Designing a minibinder against MxaD

The site on MxaD, a protein from Methylobacillus, poses a problem of mixed chemistry. A glycine-rich stretch offers exposed backbone but few side chains to grip, a nearby loop is hydrophobic, and a helix combines small nonpolar residues with polar and acidic ones. A 92-residue helical binder has to suit these surfaces in a single orientation.

Target sequence: MVSSGINVDKQLSVRESVVLEASASEVWATIGLFGDMAWHPALASTEIVHGEEGQPGAMRVLTLKGGGTIHETLTAWDGQEMTLSYSITESVLPVSDYSATLSIQRDGSRSRVLWVSQFNRKPPSDDQAAIEAITGVFQSGLAQLKAVFR

Starting binder: SSESFARELFASDDYTDSEKFEALREVADRDGPDALIDLFEALGDELFEHPLVVVLFFISQPGFYELLESSDNPEAAARVLARIKEYFDALQ

A model of the two together, with the target as the first chain:
Amino acid sequence: MVSSGINVDKQLSVRESVVLEASASEVWATIGLFGDMAWHPALASTEIVHGEEGQPGAMRVLTLKGGGTIHETLTAWDGQEMTLSYSITESVLPVSDYSATLSIQRDGSRSRVLWVSQFNRKPPSDDQAAIEAITGVFQSGLAQLKAVFR
Amino acid sequence: SSESFARELFASDDYTDSEKFEALREVADRDGPDALIDLFEALGDELFEHPLVVVLFFISQPGFYELLESSDNPEAAARVLARIKEYFDALQ
């Protein structure tokens, strides 16, 4: 069946990574909780508002320190592979059709965190603004992890 | 100056939100945080006619809160932060 309007073309992508001076399991204990993003410097709070921690379909509200919210749904979670995926359902960010994956790869006694997203701009923003917003979110979060984990 | 150039960009419809955002970053980088605070106050309501610029700067500028809180003029920094919070609260 090719006529499935299921496939949404996503024109934009952001990919960021960082190597941390900590084991993957130590890092996963910090970033693997869908209901707790206290590690991200832009957020004032995180709250699961529907469903349960680690279960696909769980929904969280992220409150920015300056105000505004981002509503997200967990779409996949795997503690063995140390990966989680989510989508945005409502947000002040200039993006639409947004999905992302946050994952950790072991690197000896170190670890590599990879954060990848796909999305479209949300009018009236242009593509550059959408890319810069997500790049800023990813870079600021990963920089904080690097400061915390050495 | 970077502040003077940024004011010109905000007064014109010929510039994208990304270009206006980059002008704000340049003020912070070249002239420092107090110049950025002064610019935010000078732009006033005009800044919030470009809500994506506020979101972009706020999200993509690491340590933005720490930068503003360490300002040589904490009362001005607090006014800027209060204005931003009022804007986001109005969005619901």

All structures and outcomes here are model predictions, untested by experiment. Substitutions are always in the binder, and each step is made on, and compared with, the best design so far, called the current lead. The starting binder has no reliable docked position.

Step 1, E22R/E26A/E66D/Q92N, scores above the starting design and becomes the current lead. R22, in binder helix 2, forms a salt bridge with target E132, where the original glutamate would presumably be repelled. N92, at the binder's C-terminus, hydrogen bonds to target T69, while A26 and D66 make no lasting contact. The charge reversal is a plausible explanation, but the four substitutions share the credit.

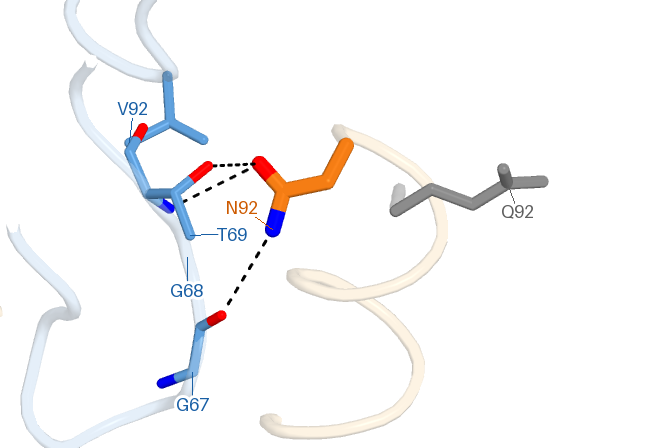
Q92N near target T69 and V92, with the old side chain in gray, the new one in orange and target residues in blue. The close-ups each come from a single predicted structure, whose polar contacts are dashed; a bond that most other predictions lack is treated as absent in the text.

Step 2, V55L, is predicted to bind far more tightly and is kept. In helix 5, valine only grazes V92 and L93 of the target's hydrophobic loop, whereas leucine packs against both. Its extra reach probably buries more nonpolar surface. Elsewhere, the binder's I59 backbone gains a hydrogen bond to target S140 and its K85 settles against target G66 and G67, although its L56 leaves target A129.

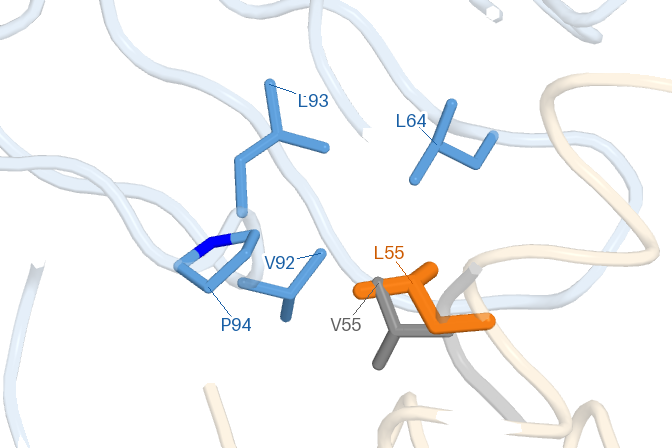
V55L beside target L64, V92, L93 and P94.

Step 3, F21D/R22H/L55M/F88L, underperforms in silico and is dropped. Binder D21 puts a negative charge near target E132, and H22 offers that glutamate only a hydrogen bond in place of a salt bridge. M55 still covers the hydrophobic loop, adding target P94, and L88 keeps the contact with target G67. Poorer charge matching is therefore the likeliest cause.

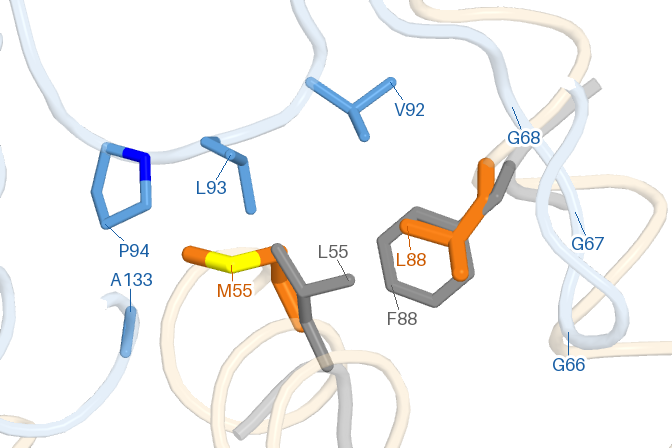
L55M and F88L with target G66 to G68, V92 to P94 and A133.

Step 4, L52I/I59V/Q61L, is expected to help, and all three substitutions carry forward. Like the isoleucine before it, binder V59 packs on target A133 and V137 and bonds through its backbone to target S140. It also adds a backbone hydrogen bond with target V137, perhaps because a smaller side chain lets the helices approach. Binder I52 keeps target P94 but loses S125 and A129, L61 has no stable contact, and D17 now lies near the like charge of target D126. These mixed changes explain the gain only in part.

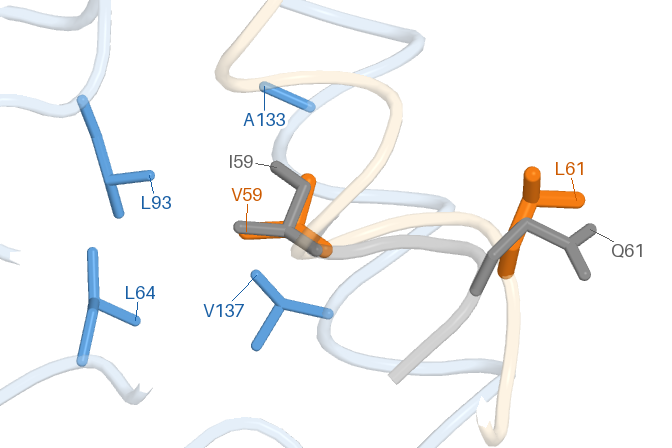
I59V and Q61L with target L64, L93, A133 and V137.

Step 5, A26E/V59A/K85E/N92Q, scores far below the current lead and is discarded. The model can no longer place the binder with confidence. Alanine may be too small to replace V59 against the target helix, and the other substitutions alter the residues facing the target's glycines and T69 and restore an acid to helix 2. No single cause can be separated.

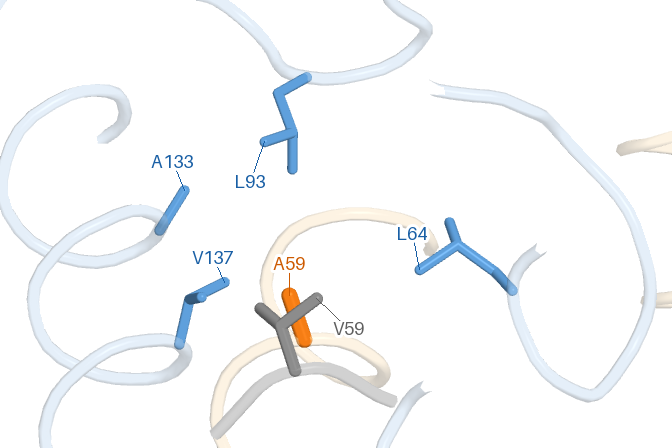
V59A with target L64, L93, A133 and V137.

Step 6, N92K, scores about level with the current lead, so asparagine stays. Binder N92 packs on target T69 and makes hydrogen bonds that include one to its backbone, whereas lysine merely brushes target E90. Losing these bonds costs little, which suggests that this terminal contact is dispensable.

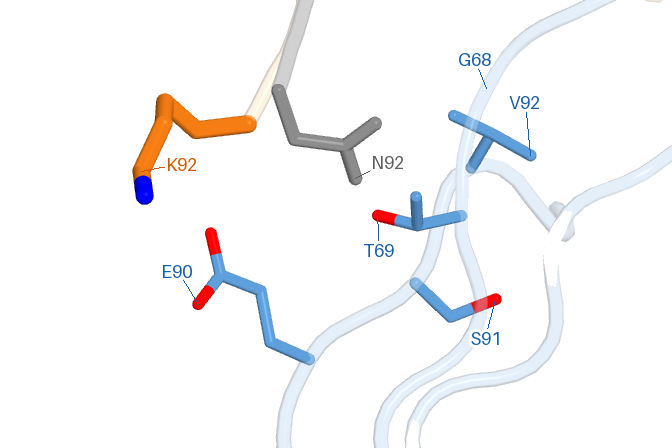
N92K near target G68, T69, E90, S91 and V92.

Step 7, S18E/R22E/V59A/S60G, is predicted to bind much more weakly and is not kept. No dependable complex emerges. In the current lead, binder S18 hydrogen bonds to target E132 and R22 pairs with its charge, so two glutamates probably turn attraction into repulsion. V59A again removes packing, and glycine at binder position 60 may loosen helix 5.

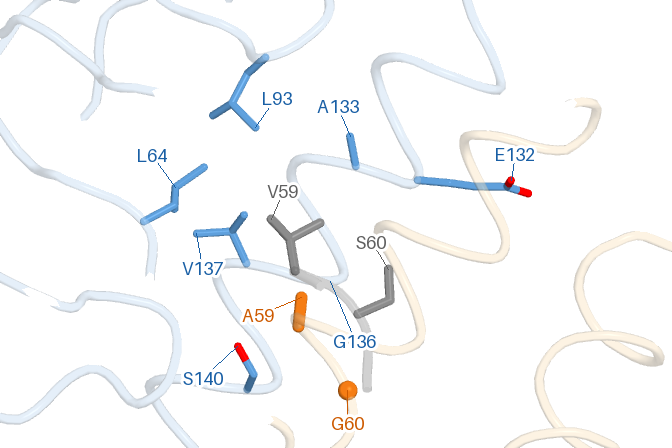
V59A and S60G with target residues including E132, A133, G136, V137 and S140.

Step 8, D17N/S18T/K85M/F88I, underperforms by a wide margin in silico and is set aside. The binder's placement becomes uncertain, even though D17N removes a like charge near target D126. The other substitutions disturb two regions at once: binder S18 against target Q128 and E132, and binder K85 and F88 against the glycine stretch. The old contacts do not reveal which matters more.

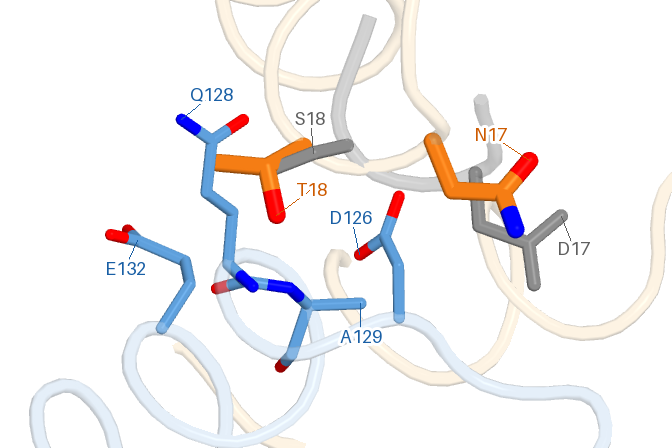
S18T and D17N near target D126, Q128, A129 and E132.

Step 9, I37V/F58V/Y87V/F88L, outperforms the current lead in silico and replaces it. Binder position 58 moves from target G66 to L64, while position 88, in helix 7, moves from target G67 and V92 to G66 and G67. Positions 37 and 87 make no steady contact before or after. Smaller side chains may let the binder lie closer to the flat glycine surface. Binder I84 takes over from K85 on target G66, V59 reaches target G136, S18 bonds to the backbone of target Q128, and D17 moves away from target D126.

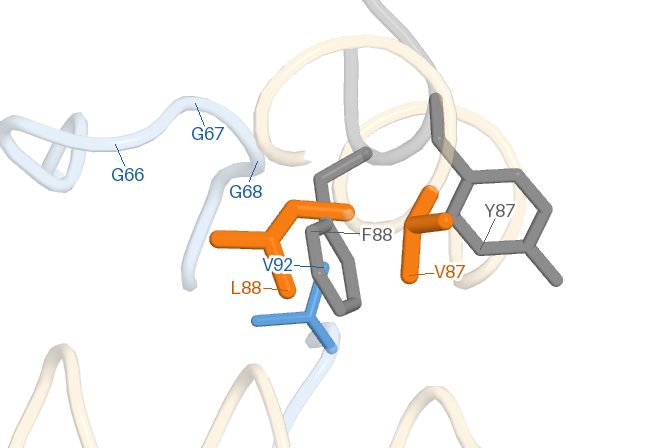
F88L and Y87V with target G66, G67, G68 and V92.

Step 10, S18D, is expected to hurt, and serine is retained. Serine's hydroxyl can donate a hydrogen bond, and in the current lead binder S18 bonds with both target E132 and the Q128 backbone. Aspartate still packs there but loses both bonds and brings its charge close to target D126. Binder I84 also leaves target G66. This single substitution supports the inference that an acid is poorly suited to this acidic patch.

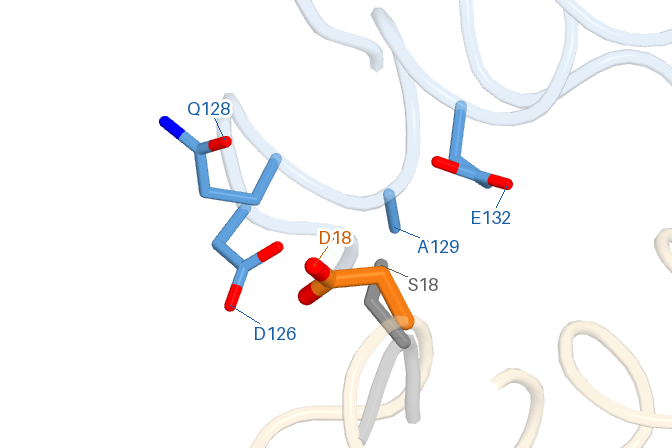
S18D among target D126, Q128, A129 and E132.

Step 11, D89N, leaves predicted binding essentially unchanged and is not adopted. Both residues, in binder helix 7, hydrogen bond to the backbone of target G68, so the charge appears unnecessary for this contact.

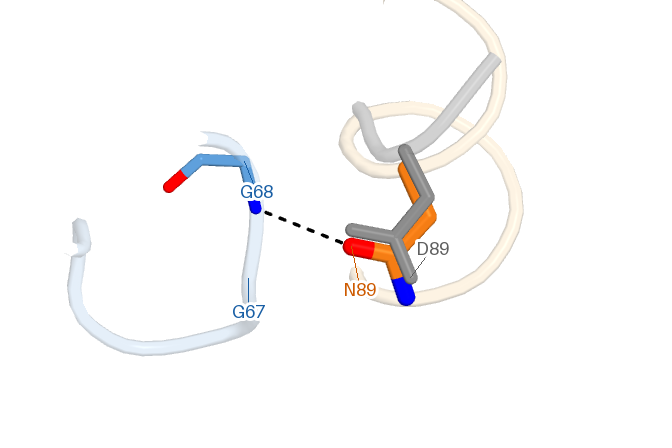
D89N beside target G67 and G68.

Step 12, L55P/L56I/I84E, is expected to hurt severely and is rejected. The binder shifts, and its P55 lies on target P94 and A133 instead of covering V92 and L93. Binder I56 loses leucine's packing on target E132 and A133, and E84 loses target G66. The backbone hydrogen bonds to target Q128 and S140 also disappear. Proline lacks a backbone NH and may distort helix 5, although all three substitutions give up packing.

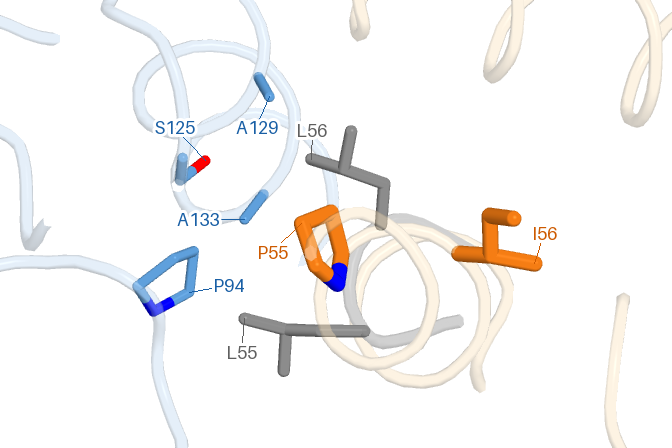
L55P and L56I near target P94, S125, A129 and A133, with the old binder laid onto the new pose.

Step 13, L88I, scores about the same as the current lead, which keeps its leucine. Isoleucine still packs on target G67, but both it and binder I84 lose target G66. Either aliphatic shape seems acceptable, making F88I a less likely sole cause in step 8, though the background differs.

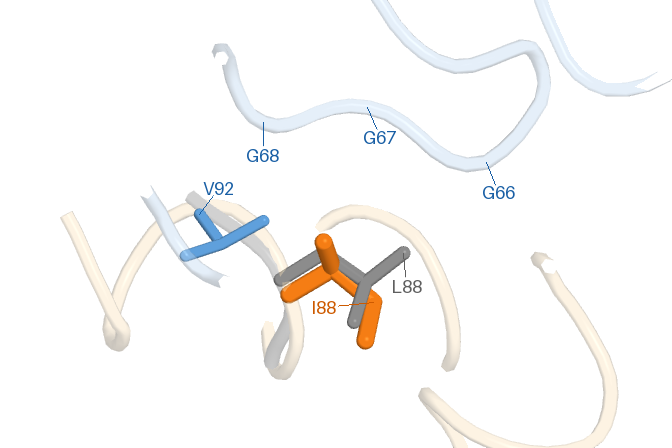
L88I with target G66, G67, G68 and V92.

Step 14, D31L, is predicted to bind more tightly and carries forward. Position 31 lies in a binder loop, and neither residue makes a stable target contact. Elsewhere, binder D66 gains a salt bridge with target K65, while binder V59 loses packing on target A133 and G136. The effect is presumably indirect, and the contacts do not establish its mechanism.

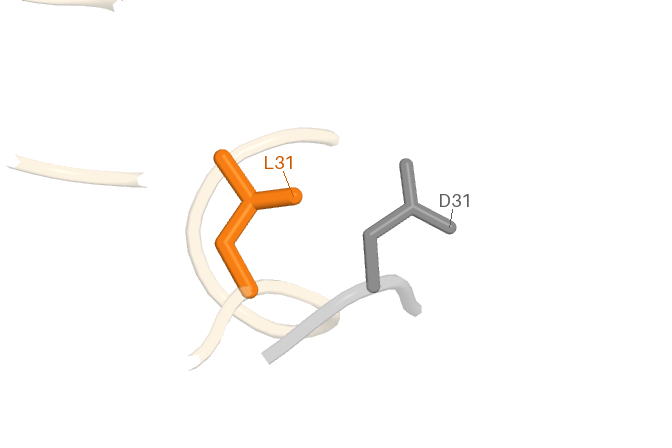
D31L, with no target residue close enough to be drawn.

Step 15, L56S/Y65R/L88D/D89P, falls far below the current lead in score and is dropped. The model finds no convincing arrangement. Polar residues replace binder L56 on the target helix and L88 on the glycines. Arginine may be repelled by target K65, on which binder Y65 packs, and proline removes the side chain bonding to target G68 and may bend helix 7. Any of these could contribute.

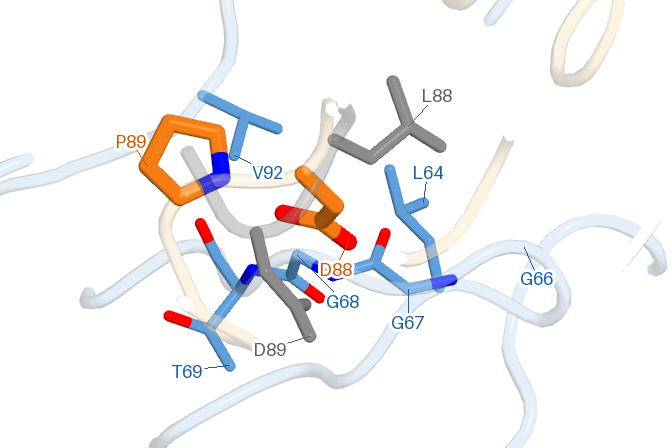
L88D and D89P near target L64, G66 to T69 and V92, with the variant laid onto the earlier design's pose.

Step 16, L55W/L56R/L88Q/L91M, is predicted to bind far more weakly and is not kept. Four packing leucines change together, and the docking becomes unreliable. Tryptophan may be too bulky for target V92 and L93, and glutamine too polar for the glycine surface. Binder position 91 also faces target V92. Arginine at 56 might pair with target E132, but any such benefit fails to rescue the combination.

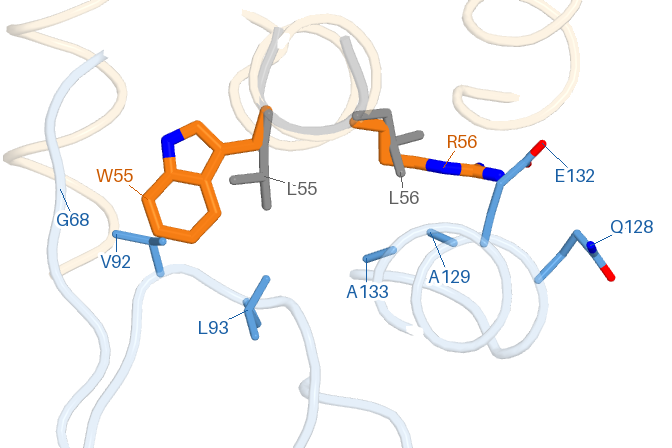
L55W and L56R near target V92, L93, E132 and A133, with the variant laid onto the earlier design's pose.

The best design is the one from step 14, combining the substitutions of steps 1, 2, 4, 9 and 14. It scores far above the start and has a confidently modelled interface.

Final binder: SSESFARELFASDDYTDSEKFRALRAVADRLGPDALVDLFEALGDELFEHPIVVLLFVVSLPGFYDLLESSDNPEAAARVLARIKEVLDALN

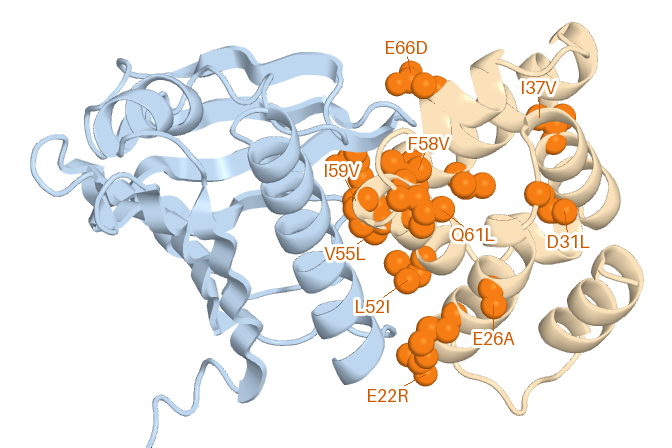
The final complex, with the target in pale blue, the binder in pale orange and side chains that differ from the start as orange spheres.

For this target, the predictions favor a core of medium-sized aliphatic side chains. The clearest case is leucine at binder position 55, against target V92 and L93. Around it, binder I52 covers target P94, L56 lies on target E132 and A133, V58 and V59 meet target L64, and L91 meets target V92. Binder V59 also contacts target V137 and S140. The target's glycines take leucine or isoleucine at binder position 88, with packing from binder Y65 and I84 and hydrogen bonds from the K85 backbone and either aspartate or asparagine at 89.

At the edges, the predictions favor serine at binder position 18 near target Q128, arginine at 22 for target E132, and aspartate at 66 for target K65, while position 92 appears tolerant. They argue against acids facing target D126 and E132, most directly at binder position 18. On the weaker evidence of combined substitutions, they also disfavor alanine at 59, proline in the contacting helices, and polar or very bulky replacements for the packing leucines.